The target is 8-oxo-dGTP diphosphatase from Acidobacteriota.

Target sequence: MTTVAAGILRRNGEVLICRRAPGSSHAGKWEFPGGKVDGAETPAEALVRELDEELGIVASGLAEIDRYPFAYPGRVPILLVFFDVGSFSGEPENRVFGEIRWARPETFGQFDFLEGDAPLLLSHFGIRPPGMA

Starting minibinder sequence: GREEKMEFFYEEFKRMVREYMREKGLDVSSVSEQEFQVIFSAVGKRLAKREGMSEEEKEILYEMQVEILTGGNFERFVEELVEEQ

Predicted structure:
Amino acid sequence: MTTVAAGILRRNGEVLICRRAPGSSHAGKWEFPGGKVDGAETPAEALVRELDEELGIVASGLAEIDRYPFAYPGRVPILLVFFDVGSFSGEPENRVFGEIRWARPETFGQFDFLEGDAPLLLSHFGIRPPGMA
Amino acid sequence: GREEKMEFFYEEFKRMVREYMREKGLDVSSVSEQEFQVIFSAVGKRLAKREGMSEEEKEILYEMQVEILTGGNFERFVEELVEEQ
Repeated sequence: MTTVAAGILRRNGEVLICRRAPGSSHAGKWEFPGGKVDGAETPAEALVRELDEELGIVASGLAEIDRYPFAYPGRVPILLVFFDVGSFSGEPENRVFGEIRWARPETFGQFDFLEGDAPLLLSHFGIRPPGMA
Repeated sequence: GREEKMEFFYEEFKRMVREYMREKGLDVSSVSEQEFQVIFSAVGKRLAKREGMSEEEKEILYEMQVEILTGGNFERFVEELVEEQ
């Protein structure tokens, strides 16, 4: 089963969110930075590697905050693993996304996040899926 | 064993999904497959906490949830939710 690791990066009361590039799967949707776990990596190791590759930052102090399976329509399930990133060095530089943005969590309801993020958004940010109000 | 644990988790998970939906006033006909996955995640966490699950038991729980999402099992699971009592 494919595992995807993603990170919650916080600075000055804001969280880094990323818009998927044109031409990618789910283009235009928002997500937290991360990627697929490769080979013998742990999810935490994969996240450190992906943050360096995607944003040019060196992350440390990762704490797992959520983990759950998710299946997009017509696709096999994946395992999503989310970490709080305790600290990072460097200024995030957008290397792969259509856009990156520091946003206050209270504004997250204004962004069209990947459907796979909905459980995390509900549990950790209080964002209810539209059909469940 | 493992199979017995998975069967127990499945029955408890189903009962707890039913309770969650009743608590939130949700009708199975108004909930999409993606919205069910939000419910599944929330209920899975509640079950893991309630049972004090080990890491091994959590892996069984995740495999059970993956099974529900695989092939025609999702539709069967939803039918079972309605078939209670």

All structures and effects described here come from computer predictions of the interface, not from measurements.

Step 1. What happens when the binder receives K45E in helix 2 and Y62Q in helix 3?

Result: Predicted affinity decreases, and the starting design stays. Lys45 forms a salt bridge with the target's Asp66 and a hydrogen bond to its Ser123. Glu45 loses both and sets one negative charge beside another. Meanwhile, Gln62 trades the tyrosine's packing against target Arg67 and Pro69 for contact with Leu79. Charge repulsion is a plausible cause, but this step cannot separate the two mutations.

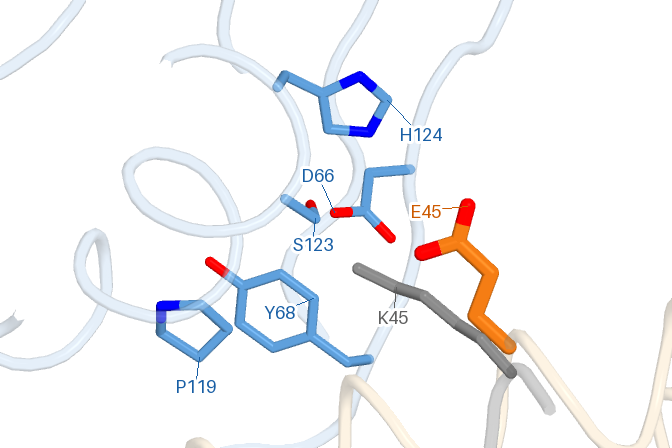
K45E near Asp66 and Ser123, with the old side chain in gray, the new one in orange and target residues in blue. The close-ups each come from a single predicted structure, whose polar contacts are dashed; some don't hold up in repeat predictions, and the text doesn't count them.

Step 2. What does Q37M do in helix 2?

Result: The modelled interaction gets weaker, so the mutation is dropped. Gln37 lies against the target's Phe70 and Ala71 and hydrogen-bonds to the Ala71 backbone. Methionine has no amide to make that bond and keeps only the Phe70 contact, which may explain the decline. Elsewhere, binder Ile39 leaves target Met132, and binder Lys45 loses its bond to Ser123.

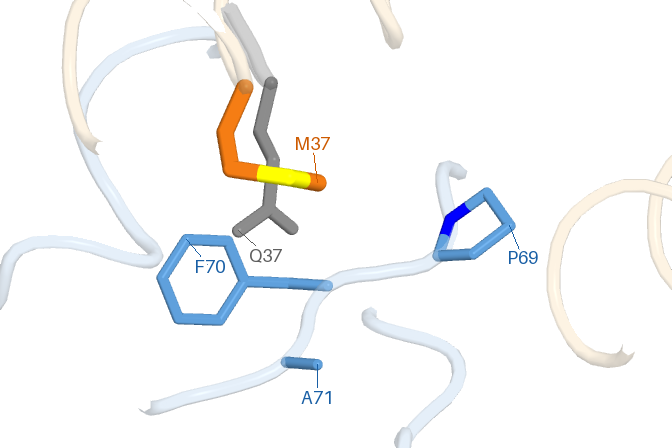
Q37M beside the target's Pro69, Phe70 and Ala71.

Step 3. How does the charge reversal K24E in helix 1 fare?

Result: Predicted affinity increases, making this the best design so far. Lys24 holds a positive charge close to the target's Arg128, whereas Glu24 forms a salt bridge with it. Turning a repulsion into an attraction is the likely source of the gain.

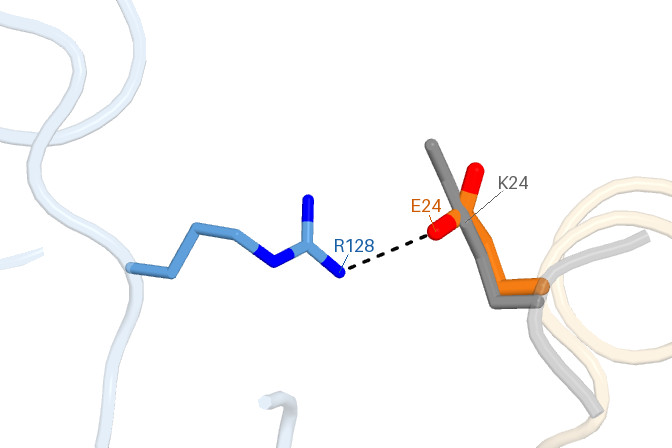
K24E next to the target's Arg128.

Step 4. What follows from combining Q37N with Y62M?

Result: The pair scores below the best design so far and is set aside. The shorter Asn37 keeps the hydrogen bond to the target's Ala71 backbone and the contact with Phe70, but no longer packs against Ala71. Met62 retains target Arg67 and Pro69 and adds Tyr68 and Leu79. Elsewhere, binder Glu35 loses its hold on target Gly131, and binder Val38 leaves Leu122. Either mutation could be responsible, but preserving the Ala71 bond is evidently not enough.

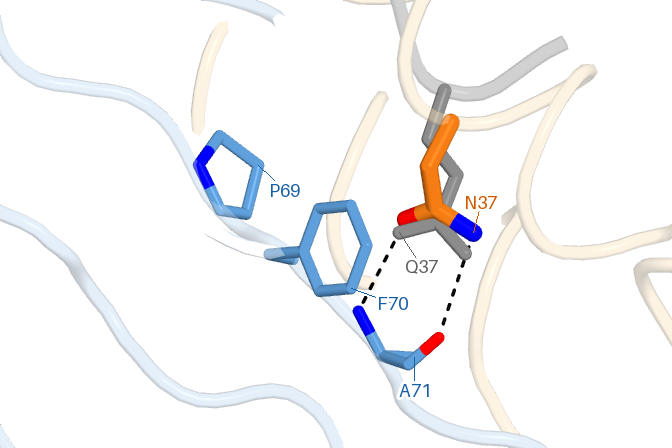
Q37N with the target's Pro69, Phe70 and Ala71.

Step 5. What is the effect of removing a hydroxyl group with S41A?

Result: The modelled interaction gets stronger, and Ala41 joins Glu24 in the best design so far. Both serine and alanine at this helix 2 position rest against the target's Tyr68 and Pro119, so the contacts alone do not explain the gain. A small nonpolar group may suit those rings better than a hydroxyl with no bonding partner on the target. Alanine also tends to stabilize helices.

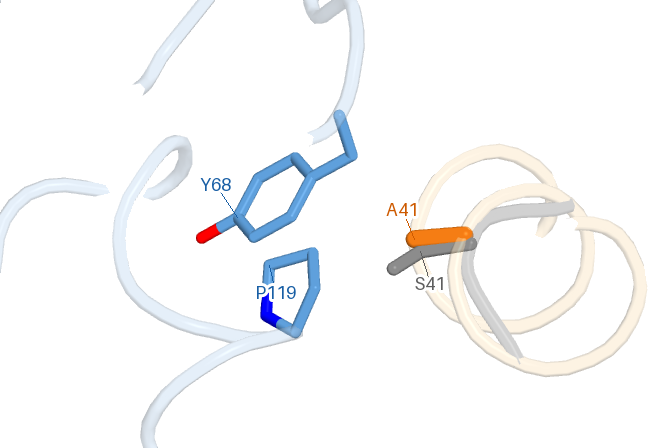
S41A alongside the target's Tyr68 and Pro119.

Step 6. How does the design respond to I39V in helix 2 and L69N in helix 3?

Result: Predicted affinity decreases sharply, and neither mutation is kept. Ile39 touches the target's Met132, while the shorter valine has no lasting target contact. Asn69 still meets target Ala71, as leucine does, but brings a polar amide to a nonpolar contact. Binder Tyr20 also loses Met132, and binder Gln37 loses its bond to the Ala71 backbone. Poorer hydrophobic packing at either site could lie behind the drop.

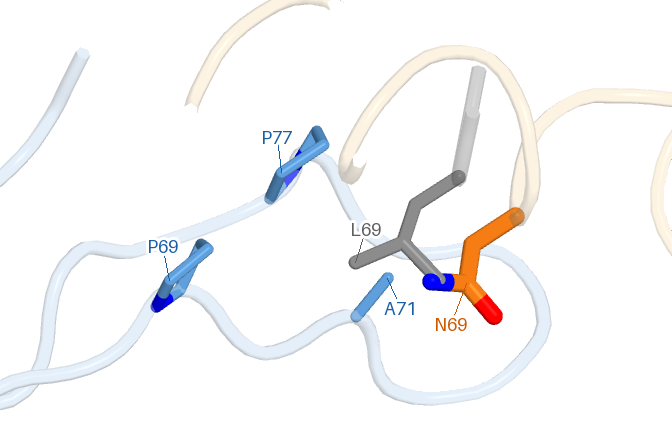
L69N near the target's Pro69, Ala71 and Pro77.

Step 7. What does G1S do at the binder's N-terminus?

Result: The mutation is predicted to be harmless but brings no gain, so Gly1 stays. Neither glycine nor serine makes a lasting contact with the target from this loop position, which fits the unchanged outcome.

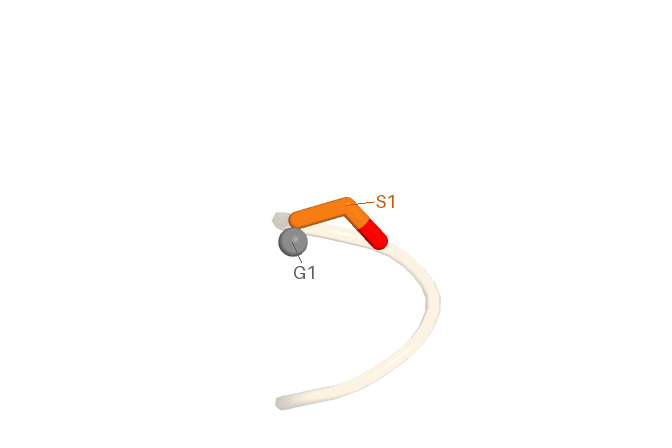
G1S, with no target residue close enough to be drawn.

Step 8. What comes of shortening a helix 2 side chain with Q34N?

Result: Predicted affinity is about the same, and the mutation is not adopted. Gln34 reaches the target's Phe70, Pro73 and Glu115, while asparagine touches only Glu115. Elsewhere, binder Tyr62 picks up target Leu79. The ring contacts made from position 34 seem to contribute little, unless that new contact offsets their loss.

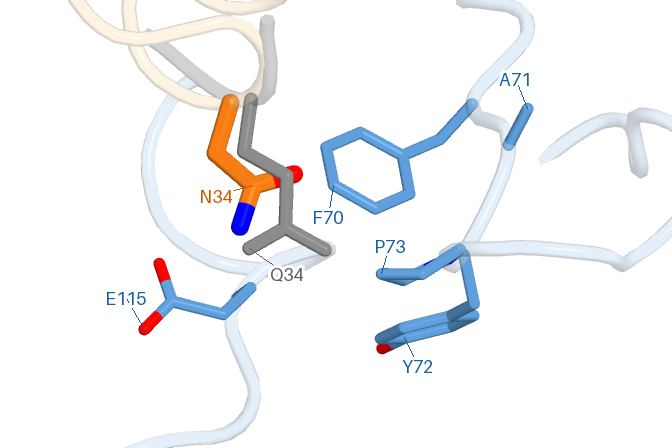
Q34N among the target's Phe70, Pro73 and Glu115.

Step 9. What happens when E33F and E35H place two rings on helix 2?

Result: The design scores level with the best design so far, which stays in place. Glu33 has no steady partner, whereas Phe33 settles against the target's Ala71 and Pro73. His35 gives up the glutamate's packing and backbone hydrogen bond at target Gly131 and touches Met132 instead. Binder Leu26 and Ile39 lose Met132, and binder Val38 loses Leu122. The gains and losses may simply cancel.

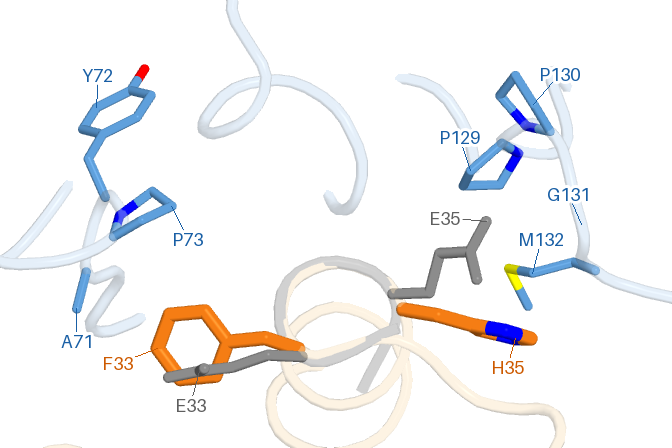
E33F and E35H with the target's Ala71, Pro73, Gly131 and Met132.

Step 10. What does K45E do on its own?

Result: The mutation is predicted to be harmful, and Lys45 stays. As in step 1, the salt bridge to target Asp66 and the hydrogen bond to Ser123 give way to a close approach of like charges. Binder Glu35 also loses its bond to the Gly131 backbone, and binder Tyr62 leaves target Pro69. With the mutation now isolated, it is reasonable to infer that this site favors a positive charge.

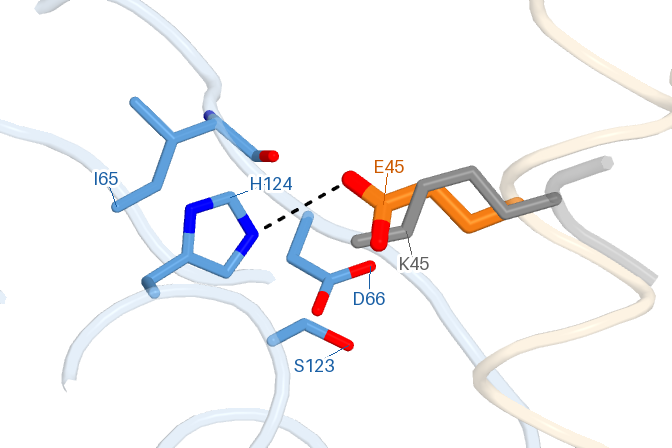
K45E facing the target's Asp66 and Ser123.

Step 11. How do E24D and Y62K fare together?

Result: The modelled interaction barely changes, and the pair is not carried forward. Asp24 preserves the salt bridge with the target's Arg128, suggesting that charge matters more than length there. Lys62 leaves target Arg67 and Pro69 and lies against Met1 and Leu79. Its long hydrocarbon stem may supply enough packing to stand in for the tyrosine ring.

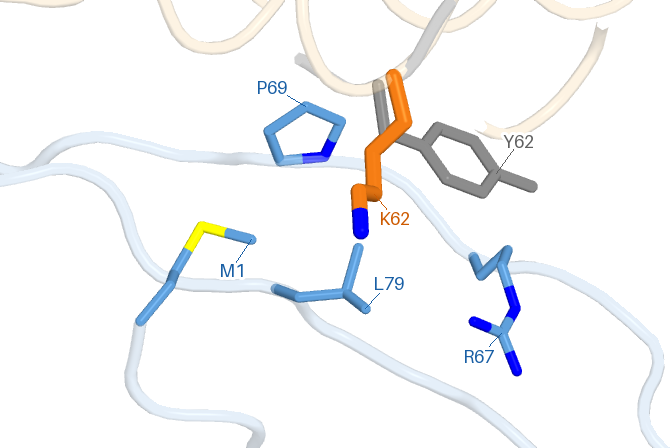
Y62K amid the target's Met1, Arg67, Pro69 and Leu79.

Step 12. What is the effect of V31L, in the loop before helix 2, together with V66M in helix 3?

Result: The pair is predicted to be helpful, and both mutations enter the best design so far. Val31 has no regular target contact, and Leu31 only grazes the target's Gly131 and Met132. Met66 keeps the valine's contacts with target Met1, Pro69 and Pro77 and extends to Ile78 and Leu79. Binder Glu35, Tyr62 and Leu69 also gain contact with target Pro129, Leu79 and Pro77, respectively. A long, flexible methionine filling this hydrophobic patch is a plausible explanation, although neither mutation is tested alone.

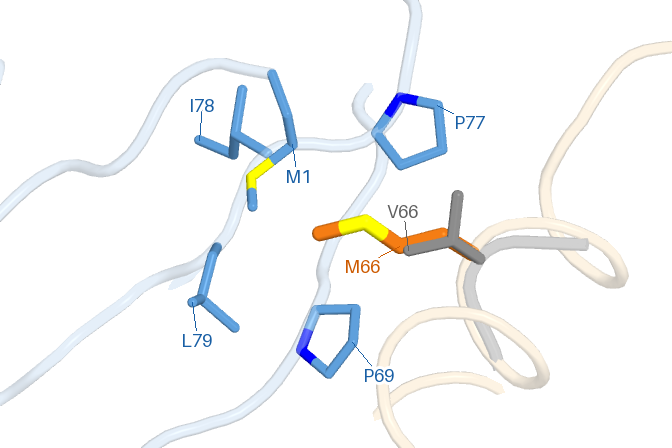
V66M against the target's Met1, Pro69, Pro77, Ile78 and Leu79.

Step 13. What happens when L69P introduces a proline into helix 3?

Result: The design scores far below the best design so far, so Leu69 stays. This leucine now spans the target's Pro69, Phe70, Ala71 and Pro77, of which the new proline retains only Ala71. Binder Tyr62 loses target Leu79, and new contacts from binder Leu31 to Gly131 and binder Thr70 to Pro77 do not compensate. Proline lacks a backbone NH and may distort the helix. Taken with step 6, this suggests that the site needs a sizeable hydrophobic side chain.

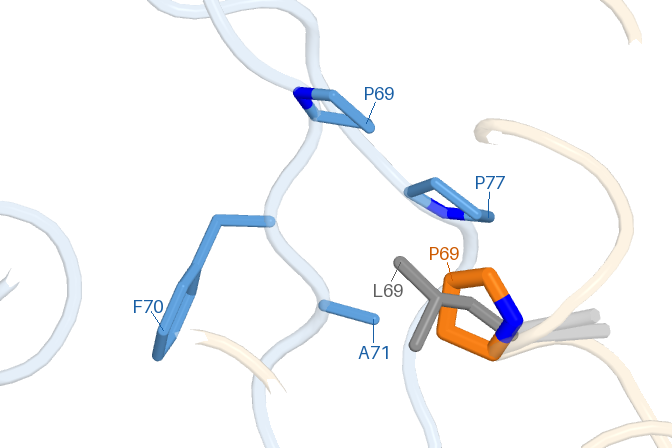
L69P beside the target's Pro69, Phe70, Ala71 and Pro77.

Step 14. What do Q34S and E35Q do as a pair?

Result: Predicted affinity holds roughly steady, and neither is adopted. Ser34 only brushes the target's Phe70 and Glu115, which glutamine packs against. Gln35 moves from target Pro129 and Gly131 to Met132, and its hydrogen bond switches from the backbone of Gly131 to that of Pro130. Binder Tyr20 loses Met132, and binder Val38 loses Leu122. As in steps 8 and 9, these positions appear tolerant, perhaps because the target's C-terminal loop offers alternative partners.

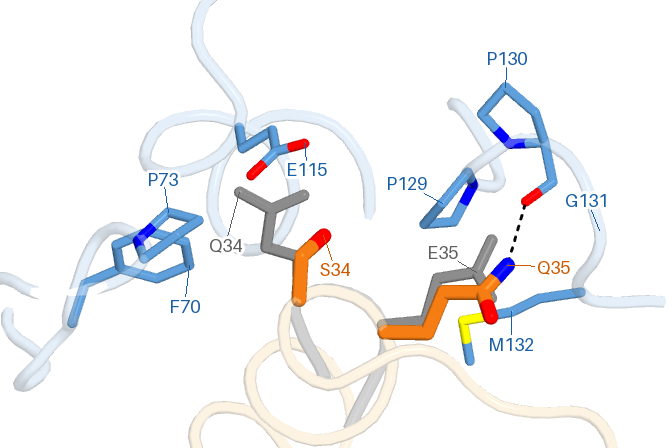
Q34S and E35Q near the target's Phe70, Glu115, Pro130, Gly131 and Met132.

Step 15. How does the interface respond to a much larger side chain with A41Y?

Result: The modelled interaction gets weaker, and Ala41 is retained. Tyrosine keeps the alanine's contacts with target Tyr68 and Pro119 and adds packing and hydrogen bonds to Asp66 and Ser123. Binder Lys45 also gains a bond to the target's Arg67 backbone. Farther away, however, binder Glu24 loses its salt bridge with Arg128, and binder Tyr20 and Leu26 lose Met132. The bulky ring may shift the whole binder, costing more than it gains locally.

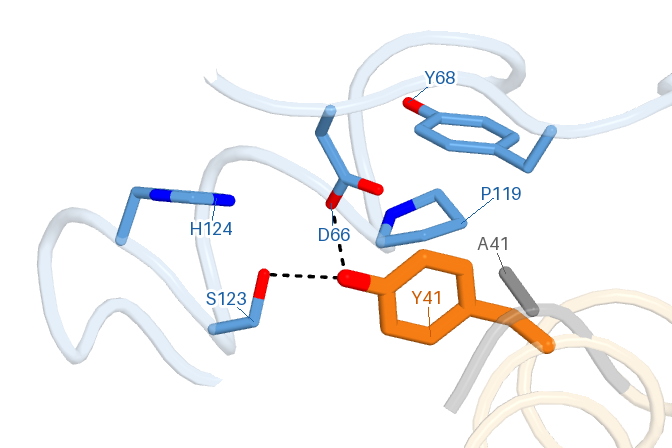
A41Y among the target's Asp66, Tyr68, Pro119 and Ser123.

Step 16. What does Y62E do in helix 3?

Result: The mutation is predicted to be neutral, so Tyr62 stays. Tyrosine lies against the target's Arg67, Pro69 and Leu79. Glutamate keeps Leu79, loses Pro69 and forms a salt bridge with Arg67, which may repay the lost packing. Since lysine is also tolerated here in step 11, the position seems to have no strong charge preference.

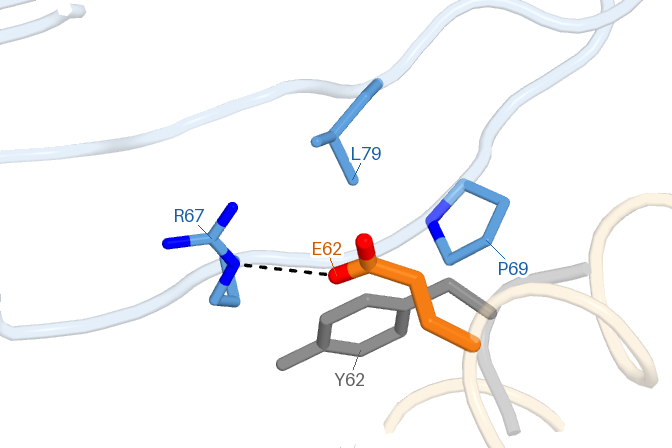
Y62E with the target's Arg67, Pro69 and Leu79.

The best design overall comes from step 12 and carries K24E, V31L, S41A and V66M. It scores far above the starting design, and its interface is predicted with confidence.

Final sequence: GREEKMEFFYEEFKRMVREYMREEGLDVSSLSEQEFQVIFAAVGKRLAKREGMSEEEKEILYEMQMEILTGGNFERFVEELVEEQ

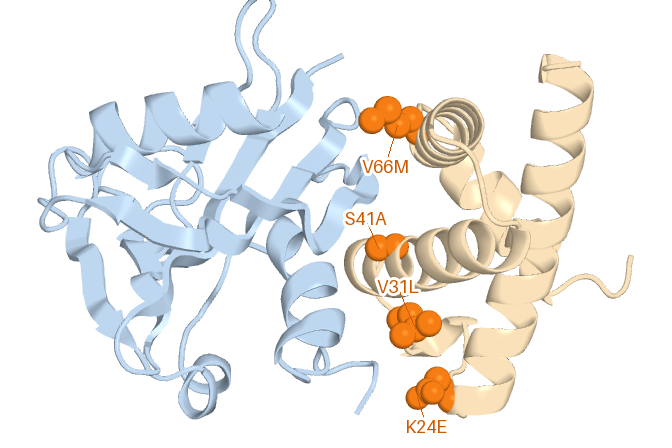
The whole final complex, with the target in pale blue, the binder in pale orange and the side chains that differ from the start as orange spheres.

For this target, the predictions favor a hydrophobic center supported by complementary charges. On binder helix 3, they favor leucine at position 69, over the target's Pro69, Phe70, Ala71 and Pro77. Next to it, methionine at 66 reaches target Ile78 and Leu79, though its predicted benefit is seen only together with Leu31. On helix 2, they favor a small nonpolar residue at 41, against target Tyr68 and Pro119, and glutamine at 37, where it both packs against Ala71 and bonds to its backbone. Binder Val38 sits against target Ala118, Pro119 and Leu122 but is never varied. It also helps binder Tyr20, Leu26 and Ile39 cover target Met132.

The preferred charges are negative at binder position 24, opposite target Arg128, and positive at 45, opposite target Asp66. Binder positions 1, 33, 34, 35 and 62 appear more forgiving. The predictions argue against like charges at either salt bridge, a bulky ring at 41, methionine at 37, and proline or probably a polar residue at 69. They also caution that extra contacts at one position may not help if the rest of the interface loosens.